# Reviewing a Nanobody Design Against a GLPGLI Family Protein from *Elizabethkingia*

The target is a GLPGLI family protein from *Elizabethkingia*; the sequence used may be one domain of it.

Target sequence: MKIIYEMKMGNISENKDTSIYYYDLIFDKNSSIYADSNAKAYYDYIAKERGNYRLLMRSPKGKGSAYKENGKLIVSQPIGRDMYSYDEPALKWVIINEKKKKIGDYDCILAKTSTDTGIIFYAWFTPKIPIPEGPFRFKGLAGVILEVYNEINTIHISAIEIRKSNAGIYPLQYPKVYHVSKKDFLDKRKTFIANPKVEAPLDFIIKETDSGFESKKTVHKSINPNYLLD

Starting nanobody, the first working design: QVQLQESGGGLVQPGGSLRLSCAASGTIYGLTSMGWYRQAPGKERELVASISSRGGEAYAESVEGRFTISRDNVKNTLYLQMNSLKPEDTAMYYCRDYDTDSWGQGTQVTVSS

The predicted pose of the binder on its target:
Amino acid sequence: MKIIYEMKMGNISENKDTSIYYYDLIFDKNSSIYADSNAKAYYDYIAKERGNYRLLMRSPKGKGSAYKENGKLIVSQPIGRDMYSYDEPALKWVIINEKKKKIGDYDCILAKTSTDTGIIFYAWFTPKIPIPEGPFRFKGLAGVILEVYNEINTIHISAIEIRKSNAGIYPLQYPKVYHVSKKDFLDKRKTFIANPKVEAPLDFIIKETDSGFESKKTVHKSINPNYLLD
Amino acid sequence: QVQLQESGGGLVQPGGSLRLSCAASGTIYGLTSMGWYRQAPGKERELVASISSRGGEAYAESVEGRFTISRDNVKNTLYLQMNSLKPEDTAMYYCRDYDTDSWGQGTQVTVSS
């Protein structure tokens, strides 16, 4: 089964300075992969080329992913140029019965969680698709999550399409991944955000000049938009 | 098709305990997602506790810390352990199998002195 999620970030209530991302969740009863809609094809291509720099595909807007197999969730996120993966702990959900909502043809139940970093999220899930799945880390309810938002509604994820799919369910084929603890990932990302010049990957632009060739350092800004979902 | 039979309801004093059972019979195709609901007179049916196909538990705020959902996959039985019962817990309690969208007939819980 495949669900396309739209994620909005920023000033959603005024529709100002809003970033929009599209993610595919491909899942069955036992496994899932959640990634940018173009990411699977891009990373399959990169793996096939084995590090050749003849890139004919545009990189995906979001490079992170979440892969689940047999109840174990592995999140992959970039810090600068490097890709990290960590085990993502399960969320604890509380059912909220005071509100009801129908999303498409699905009767939904509201649940609330506080992440291990202290951010409060609300999720609307449907028992009509009784698989404990949802976008990114937002999983583990007795049905599929169709909508997720933080308490101040600066992050909003909505299912926009649900369909059958025969696509393979496997982790994105990143060239190199550093497996770390979530704590070490968060600490490293915090350091990168505070001082991006020190931790940033370096890109070089080579151009011809009158005296030969020059290289120019640039700062690579590859912070995954999932930064606020931890 | 799944048939669900609740039992274990009754009259209990405030602070007491009850254990509800929901026996499932018929065709069962592995682990399912299930839930306990309740309906008090004049109120809409509400989800009290759920357990996902992977064993993830979620509880309504009103029962968290007092109620525990569990199941025995060998016996195909869903349980709700209800401790520290309050008059507000008085309702008809139903089990639901989400895979088949099946409901039991309900069992009455009455908390009164």

The structures here are computed models, and each outcome is a forecast of how binding would shift, not a laboratory measurement. Residues are numbered sequentially along each chain, not by an antibody scheme.

## Round 1: Tyr98Leu and Asp99Tyr

This round paired two neighboring CDR3 substitutions, Tyr98Leu and Asp99Tyr. The pair underperformed the working design in silico by a wide margin, so the starting sequence was kept. Tyr98 had rested against the target's Pro127, Pro130 and Ala142; Leu98 kept only Pro127. Asp99 had made only slight contact with the target's Lys29 and Pro130, while Tyr99 lay firmly against Pro130. That gain did not make up for the rest, perhaps because leucine lacks the broad aromatic face that had covered this patch. The two effects cannot be separated here.

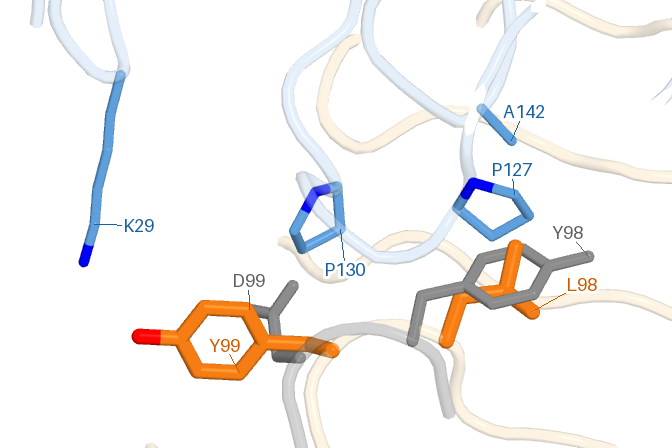
Tyr98Leu and Asp99Tyr near target residues Lys29, Pro127, Pro130 and Ala142, with the old side chains gray, the new ones orange and the target blue. The close-ups each come from a single predicted structure, whose polar contacts are dashed; a bond that most other predictions lack is treated as absent in the text.

## Round 2: Tyr59Trp

Tyr59Trp exchanged one CDR2 aromatic for a larger one. Predicted affinity was far lower, and the working design stayed as it was. Tyr59 had paired with the target's Ile95 backbone to backbone, a hydrogen bond that does not use the side chain. With Trp59, the model could not settle on a placement. The extra bulk may have disturbed the strand pairing, though the contacts alone do not prove it.

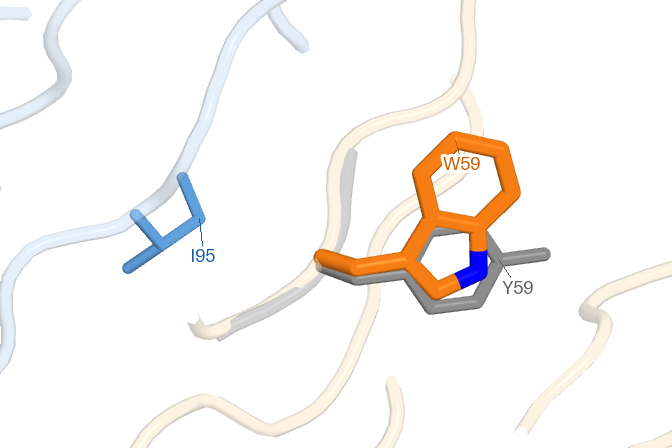
Tyr59Trp beside target residue Ile95.

## Round 3: Ser52Arg and Tyr98Phe

Here Ser52Arg in CDR2 was combined with Tyr98Phe in CDR3. The double variant was a much poorer predicted binder and was not carried forward. Ser52 had sat against the target's Pro132, and Tyr98 against Pro127, Pro130 and Ala142. Neither new side chain was placed reliably. A long, charged arginine is a drastic replacement for a small serine beside a proline, which may have contributed, but the pair leaves the blame unassigned.

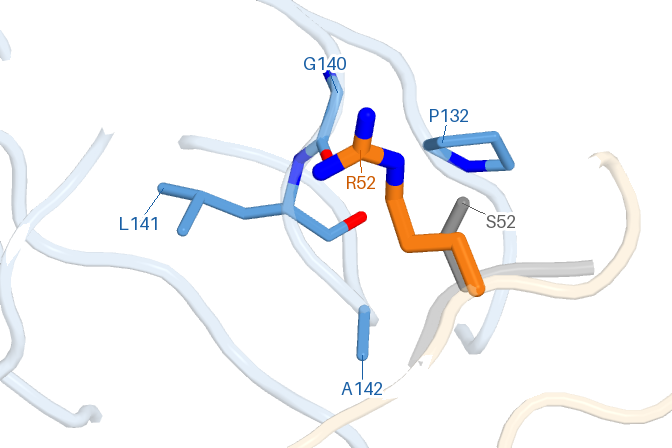
Ser52Arg laid onto the earlier design's pose, near target residues Pro132, Gly140, Leu141 and Ala142.

## Round 4: Tyr98Thr

Tyr98Thr tested a small, polar side chain at the same CDR3 position, this time alone. It was predicted to be strongly harmful, leaving the working design unchanged. Tyr98 had covered the target's Pro127, Pro130 and Ala142, whereas Thr98 had no dependable modelled position. Threonine is probably too small, and has no aromatic ring, to cover that largely nonpolar patch.

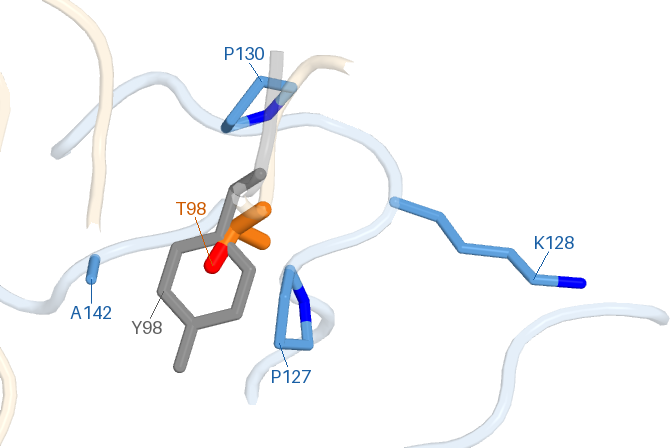
Tyr98Thr laid onto the earlier design's pose, near target residues Pro127, Lys128, Pro130 and Ala142.

## Round 5: Gly56Ser

Gly56Ser added a small polar side chain to CDR2. The change was expected to reduce affinity severely, so Gly56 was retained. Glycine had only grazed the target's Gly140; Ser56 sat squarely against it. The contacts therefore do not explain the loss, and an added contact was no guarantee of a better prediction. One possibility is that this spot has little room for any side chain.

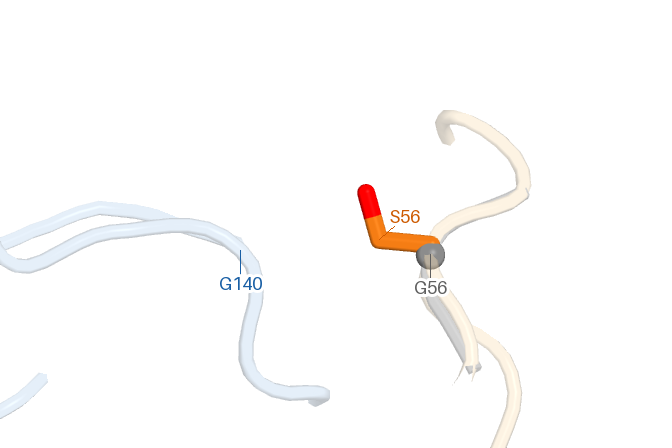
Gly56Ser beside target residue Gly140.

## Round 6: Ser52Phe

Ser52Phe returned to CDR2 position 52 with a large nonpolar ring. It fell far short of the working design in silico and was set aside. Ser52 had rested on the target's Pro132, but Phe52 had no trustworthy placement. Phenylalanine is both much bulkier than serine and without its polarity, either of which could have made it unsuitable here.

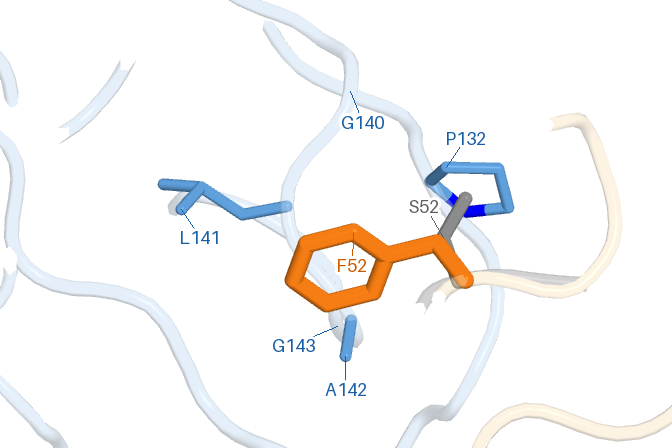
Ser52Phe laid onto the earlier design's pose, near target residues Pro132, Gly140, Leu141, Ala142 and Gly143.

## Round 7: Ala58Val

Ala58Val put a slightly larger nonpolar side chain late in CDR2. Even so, the variant was a far poorer predicted binder, and Ala58 remained. Alanine had nestled against the target's Trp93 and Ile95; the model gave Val58 no clear position. Since both side chains are nonpolar, the added size is the likelier problem.

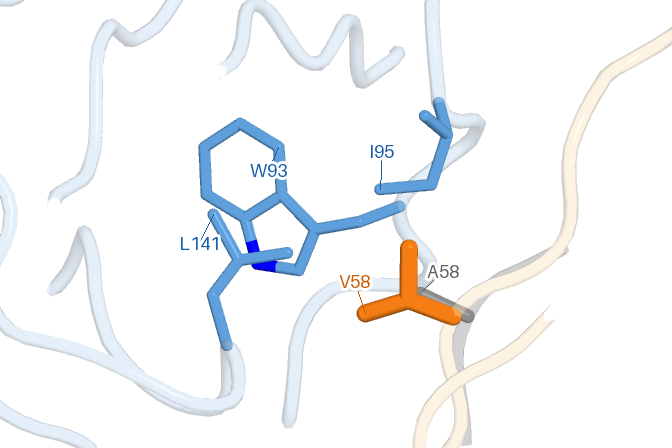
Ala58Val laid onto the earlier design's pose, near target residues Trp93, Ile95 and Leu141.

## Round 8: Ala58Leu

Ala58Leu took the same position further in size. Predicted affinity again dropped sharply, and the working design was kept. The alanine contacts with the target's Trp93 and Ile95 were not replaced by any reliable arrangement of Leu58. As with valine, greater bulk probably did not fit, even though leucine suits nonpolar surroundings in general.

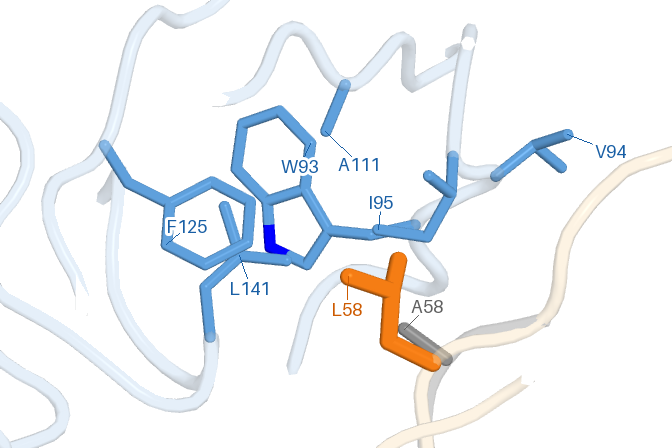
Ala58Leu laid onto the earlier design's pose, near target residues Trp93, Val94, Ile95, Ala111, Phe125 and Leu141.

## Round 9: Ser33Lys

Ser33Lys replaced a small CDR1 residue with a long, positively charged one. It was predicted to be very harmful and went no further. The Ser33 side chain had hydrogen-bonded to the backbone of the target's Pro130, and the residue also touched Ala142. Lys33 could not be placed with confidence. Its length and charge may be poorly suited to a site that a compact polar group had filled.

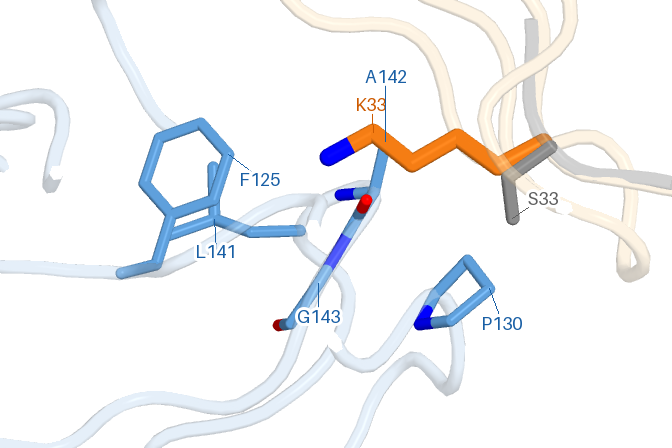
Ser33Lys laid onto the earlier design's pose, near target residues Phe125, Pro130, Leu141, Ala142 and Gly143.

## Round 10: Tyr59Asp

Tyr59Asp gave CDR2 position 59 a short, negatively charged side chain. The result was a much weaker predicted binder, so Tyr59 stayed. The original backbone pairing with the target's Ile95 was no longer modelled dependably. Asp59 is smaller than tyrosine and charged, and Trp59 had been larger and uncharged; the position may simply need something close to tyrosine.

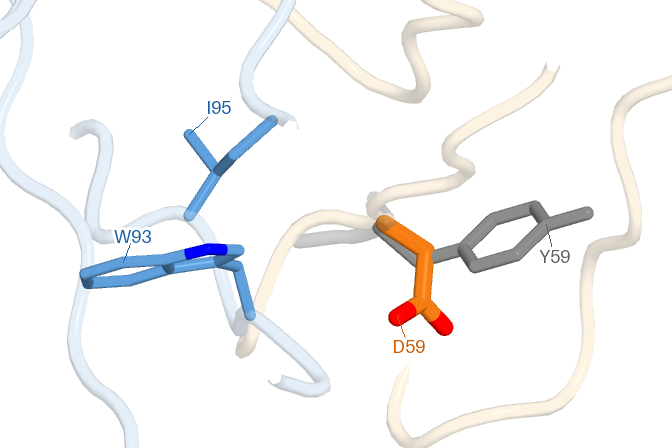
Tyr59Asp near target residues Trp93 and Ile95.

## Round 11: Tyr98Leu and Asp99Glu

This round joined Tyr98Leu to Asp99Glu in CDR3. The pair underperformed in silico, plainly but less drastically than Leu98 with Tyr99 had, and the working design held. Leu98 again kept the target's Pro127 while losing Pro130 and Ala142. Glu99, one carbon longer than aspartate, formed a salt bridge with the target's Lys29 and lay against Pro130. The new charge pairing apparently did not offset the poorer coverage by leucine.

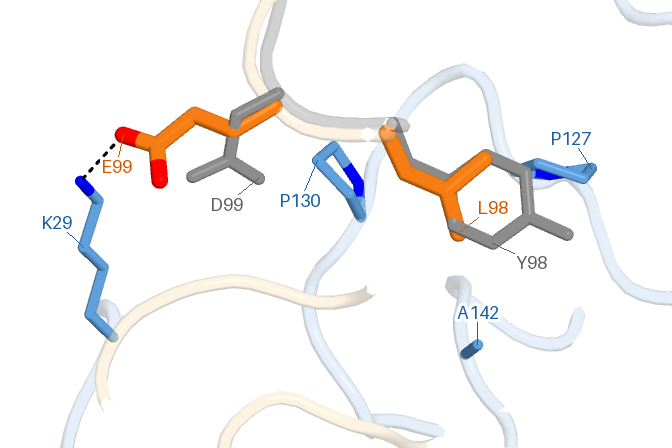
Tyr98Leu and Asp99Glu near target residues Lys29, Pro127, Pro130 and Ala142.

## Round 12: Tyr98Phe and Asp99Glu

Tyr98Phe was now paired with the same Asp99Glu. Together they outperformed the starting sequence in silico, and the double variant became the new working design. Phe98 held on to the target's Pro127 and Ala142, though not Pro130, and Glu99 formed the salt bridge with Lys29. With Glu99 common to both rounds, phenylalanine was favored over leucine at 98, plausibly because it keeps an aromatic ring. How much each substitution gave over the start remains open.

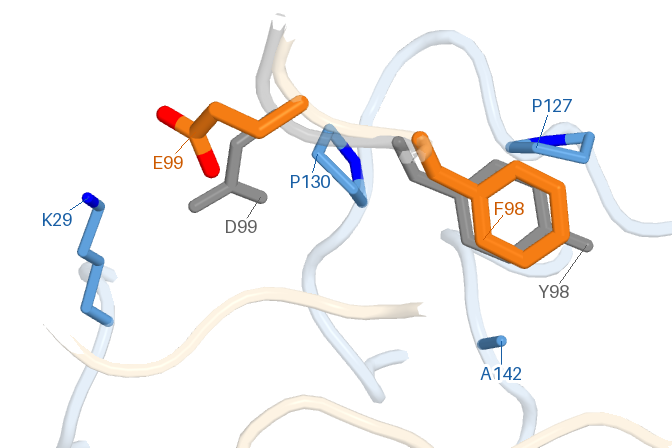
Tyr98Phe and Asp99Glu near target residues Lys29, Pro127, Pro130 and Ala142.

## Round 13: Ser52Lys and Gly56Phe

Built on the Phe98, Glu99 design, this round changed CDR2 twice: Ser52Lys and Gly56Phe. The combination was expected to reduce affinity greatly, and neither substitution was kept. Ser52 had lain against the target's Pro132 and Gly56 had lightly touched Gly140; both replacements lacked a settled pose. Two much larger side chains may have crowded this region, but their separate contributions are unknown.

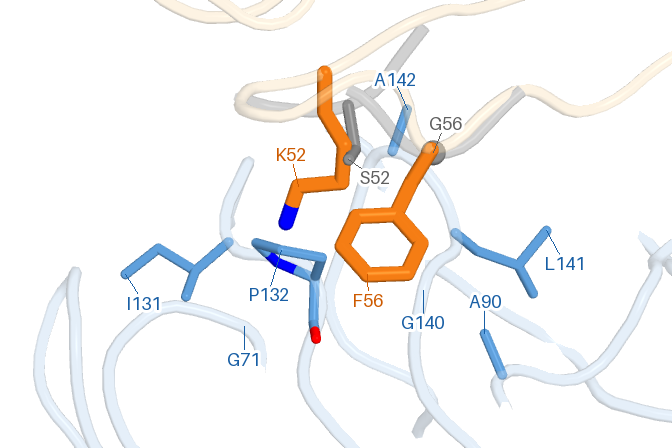
Ser52Lys and Gly56Phe laid onto the earlier design's pose, near target residues Gly71, Ala90, Ile131, Pro132, Gly140, Leu141 and Ala142.

## Round 14: Arg54Glu

Arg54Glu reversed the charge of a CDR2 residue. It was predicted to be helpful, and Glu54 joined Phe98 and Glu99 in the working design. Arg54 had hydrogen-bonded to the backbone of the target's Asn70 and rested on Asn70 and Pro132. Glu54 gave up Asn70, kept Pro132, touched Gly71 and formed a salt bridge with Lys68. A negative charge probably suits the neighborhood of that lysine better than a positive one. The gain came despite the loss of a salt bridge between the binder's Asp101 and the target's Lys128.

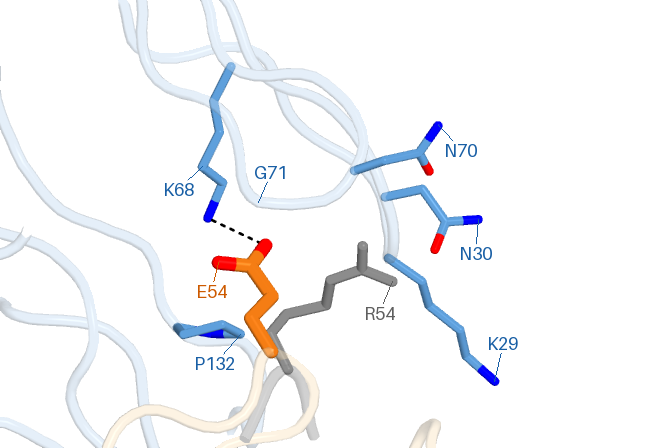
Arg54Glu near target residues Lys29, Asn30, Lys68, Asn70, Gly71 and Pro132.

## Round 15: Ser33Asp and Ser53Thr

Ser33Asp in CDR1 was combined with Ser53Thr in CDR2. Predicted affinity was far lower, and the working design was unchanged. Asp33 still touched the target's Pro130 and Ala142 but lost serine's hydrogen bond to the Pro130 backbone. Position 53 made only marginal contact with Pro132 before and after, while the binder's Glu99 gained contact with Pro130. The lost hydrogen bond may matter, but the pairing prevents a firm assignment.

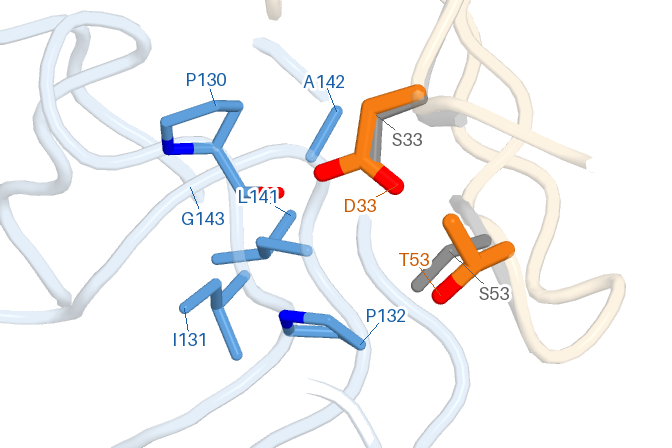
Ser33Asp and Ser53Thr near target residues Pro130, Ile131, Pro132, Leu141, Ala142 and Gly143.

## Round 16: Leu31Tyr and Ser52His

Leu31Tyr in CDR1 accompanied Ser52His in CDR2. The pair was predicted to be essentially harmless, with no advantage, so the working design was not replaced. Residue 31 had no steady target contact in either form. His52 reached the target's Pro132, Gly140, Leu141 and Ala142, where Ser52 had met only Pro132. Elsewhere, the binder's Asp101 regained its salt bridge with Lys128, but Ser33 lost Ala142 and Ala58 lost Trp93. These gains and losses may have roughly balanced.

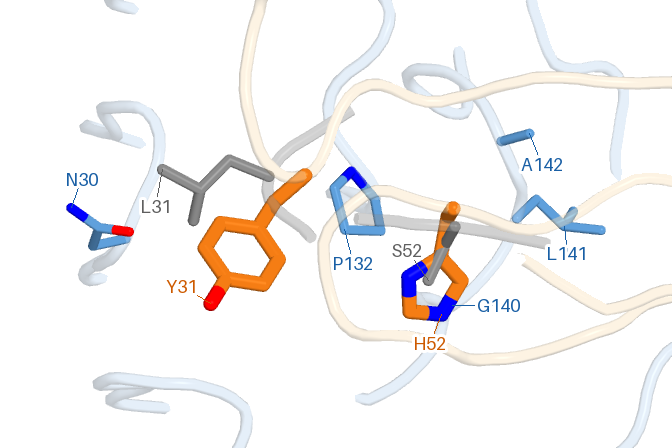
Leu31Tyr and Ser52His near target residues Asn30, Pro132, Gly140, Leu141 and Ala142.

## The leading design

The best prediction belonged to the round 14 design, which carries Arg54Glu, Tyr98Phe and Asp99Glu. It was a far better predicted binder than the starting nanobody.

Final sequence: QVQLQESGGGLVQPGGSLRLSCAASGTIYGLTSMGWYRQAPGKERELVASISSEGGEAYAESVEGRFTISRDNVKNTLYLQMNSLKPEDTAMYYCRDFETDSWGQGTQVTVSS

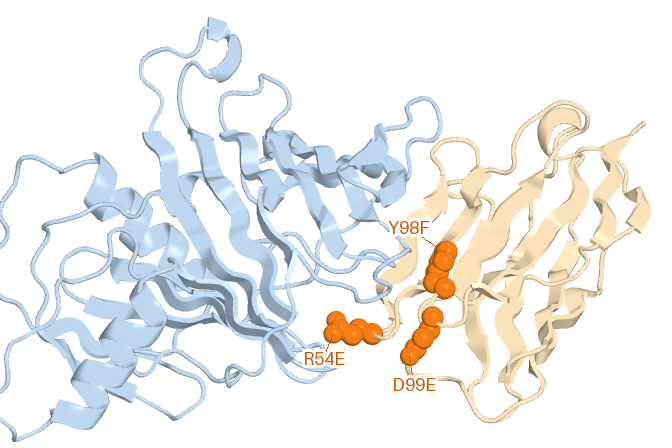
The whole final complex, with the target pale blue, the binder pale orange and the side chains that differ from the start shown as orange spheres.

## What this target wants from a binder

The predictions favor acidic binder side chains opposite the target's lysines. Glu54 meets Lys68 and was favored over arginine when tested alone. Glu99 meets Lys29, but its benefit was seen only alongside Phe98. Framework Glu44, Glu61 and Glu64 pair with Lys100, Lys112 and Lys92; they were never varied, so their importance is inferred from contacts. Acid is not a universal remedy: Asp59 fared badly, as did Asp33 in a pair.

At binder position 98, the predictions favor an aromatic side chain against the target's Pro127 and Ala142. Phenylalanine did well with Glu99, while threonine alone and leucine in pairs did poorly.

CDR2 calls for restraint. Ala58 fits beside the target's Trp93 and Ile95, and both larger nonpolar replacements were unfavorable. Keeping Gly56 and Tyr59 is also favored. Ser52 is best left small: phenylalanine failed alone, arginine and lysine failed in pairs, and histidine was tolerated in a pair without improving the prediction. In CDR1, a small polar Ser33 that can reach the Pro130 backbone is preferred; lysine was harmful alone.

Framework Glu46 and Leu47 also touch the target, at Asn97 and, for Leu47, Ile95 and Ile109. Neither was tested, so keeping them is the cautious choice. Above all, extra contacts should not be taken as improvement: Ser56 and His52 both gained them without a better prediction.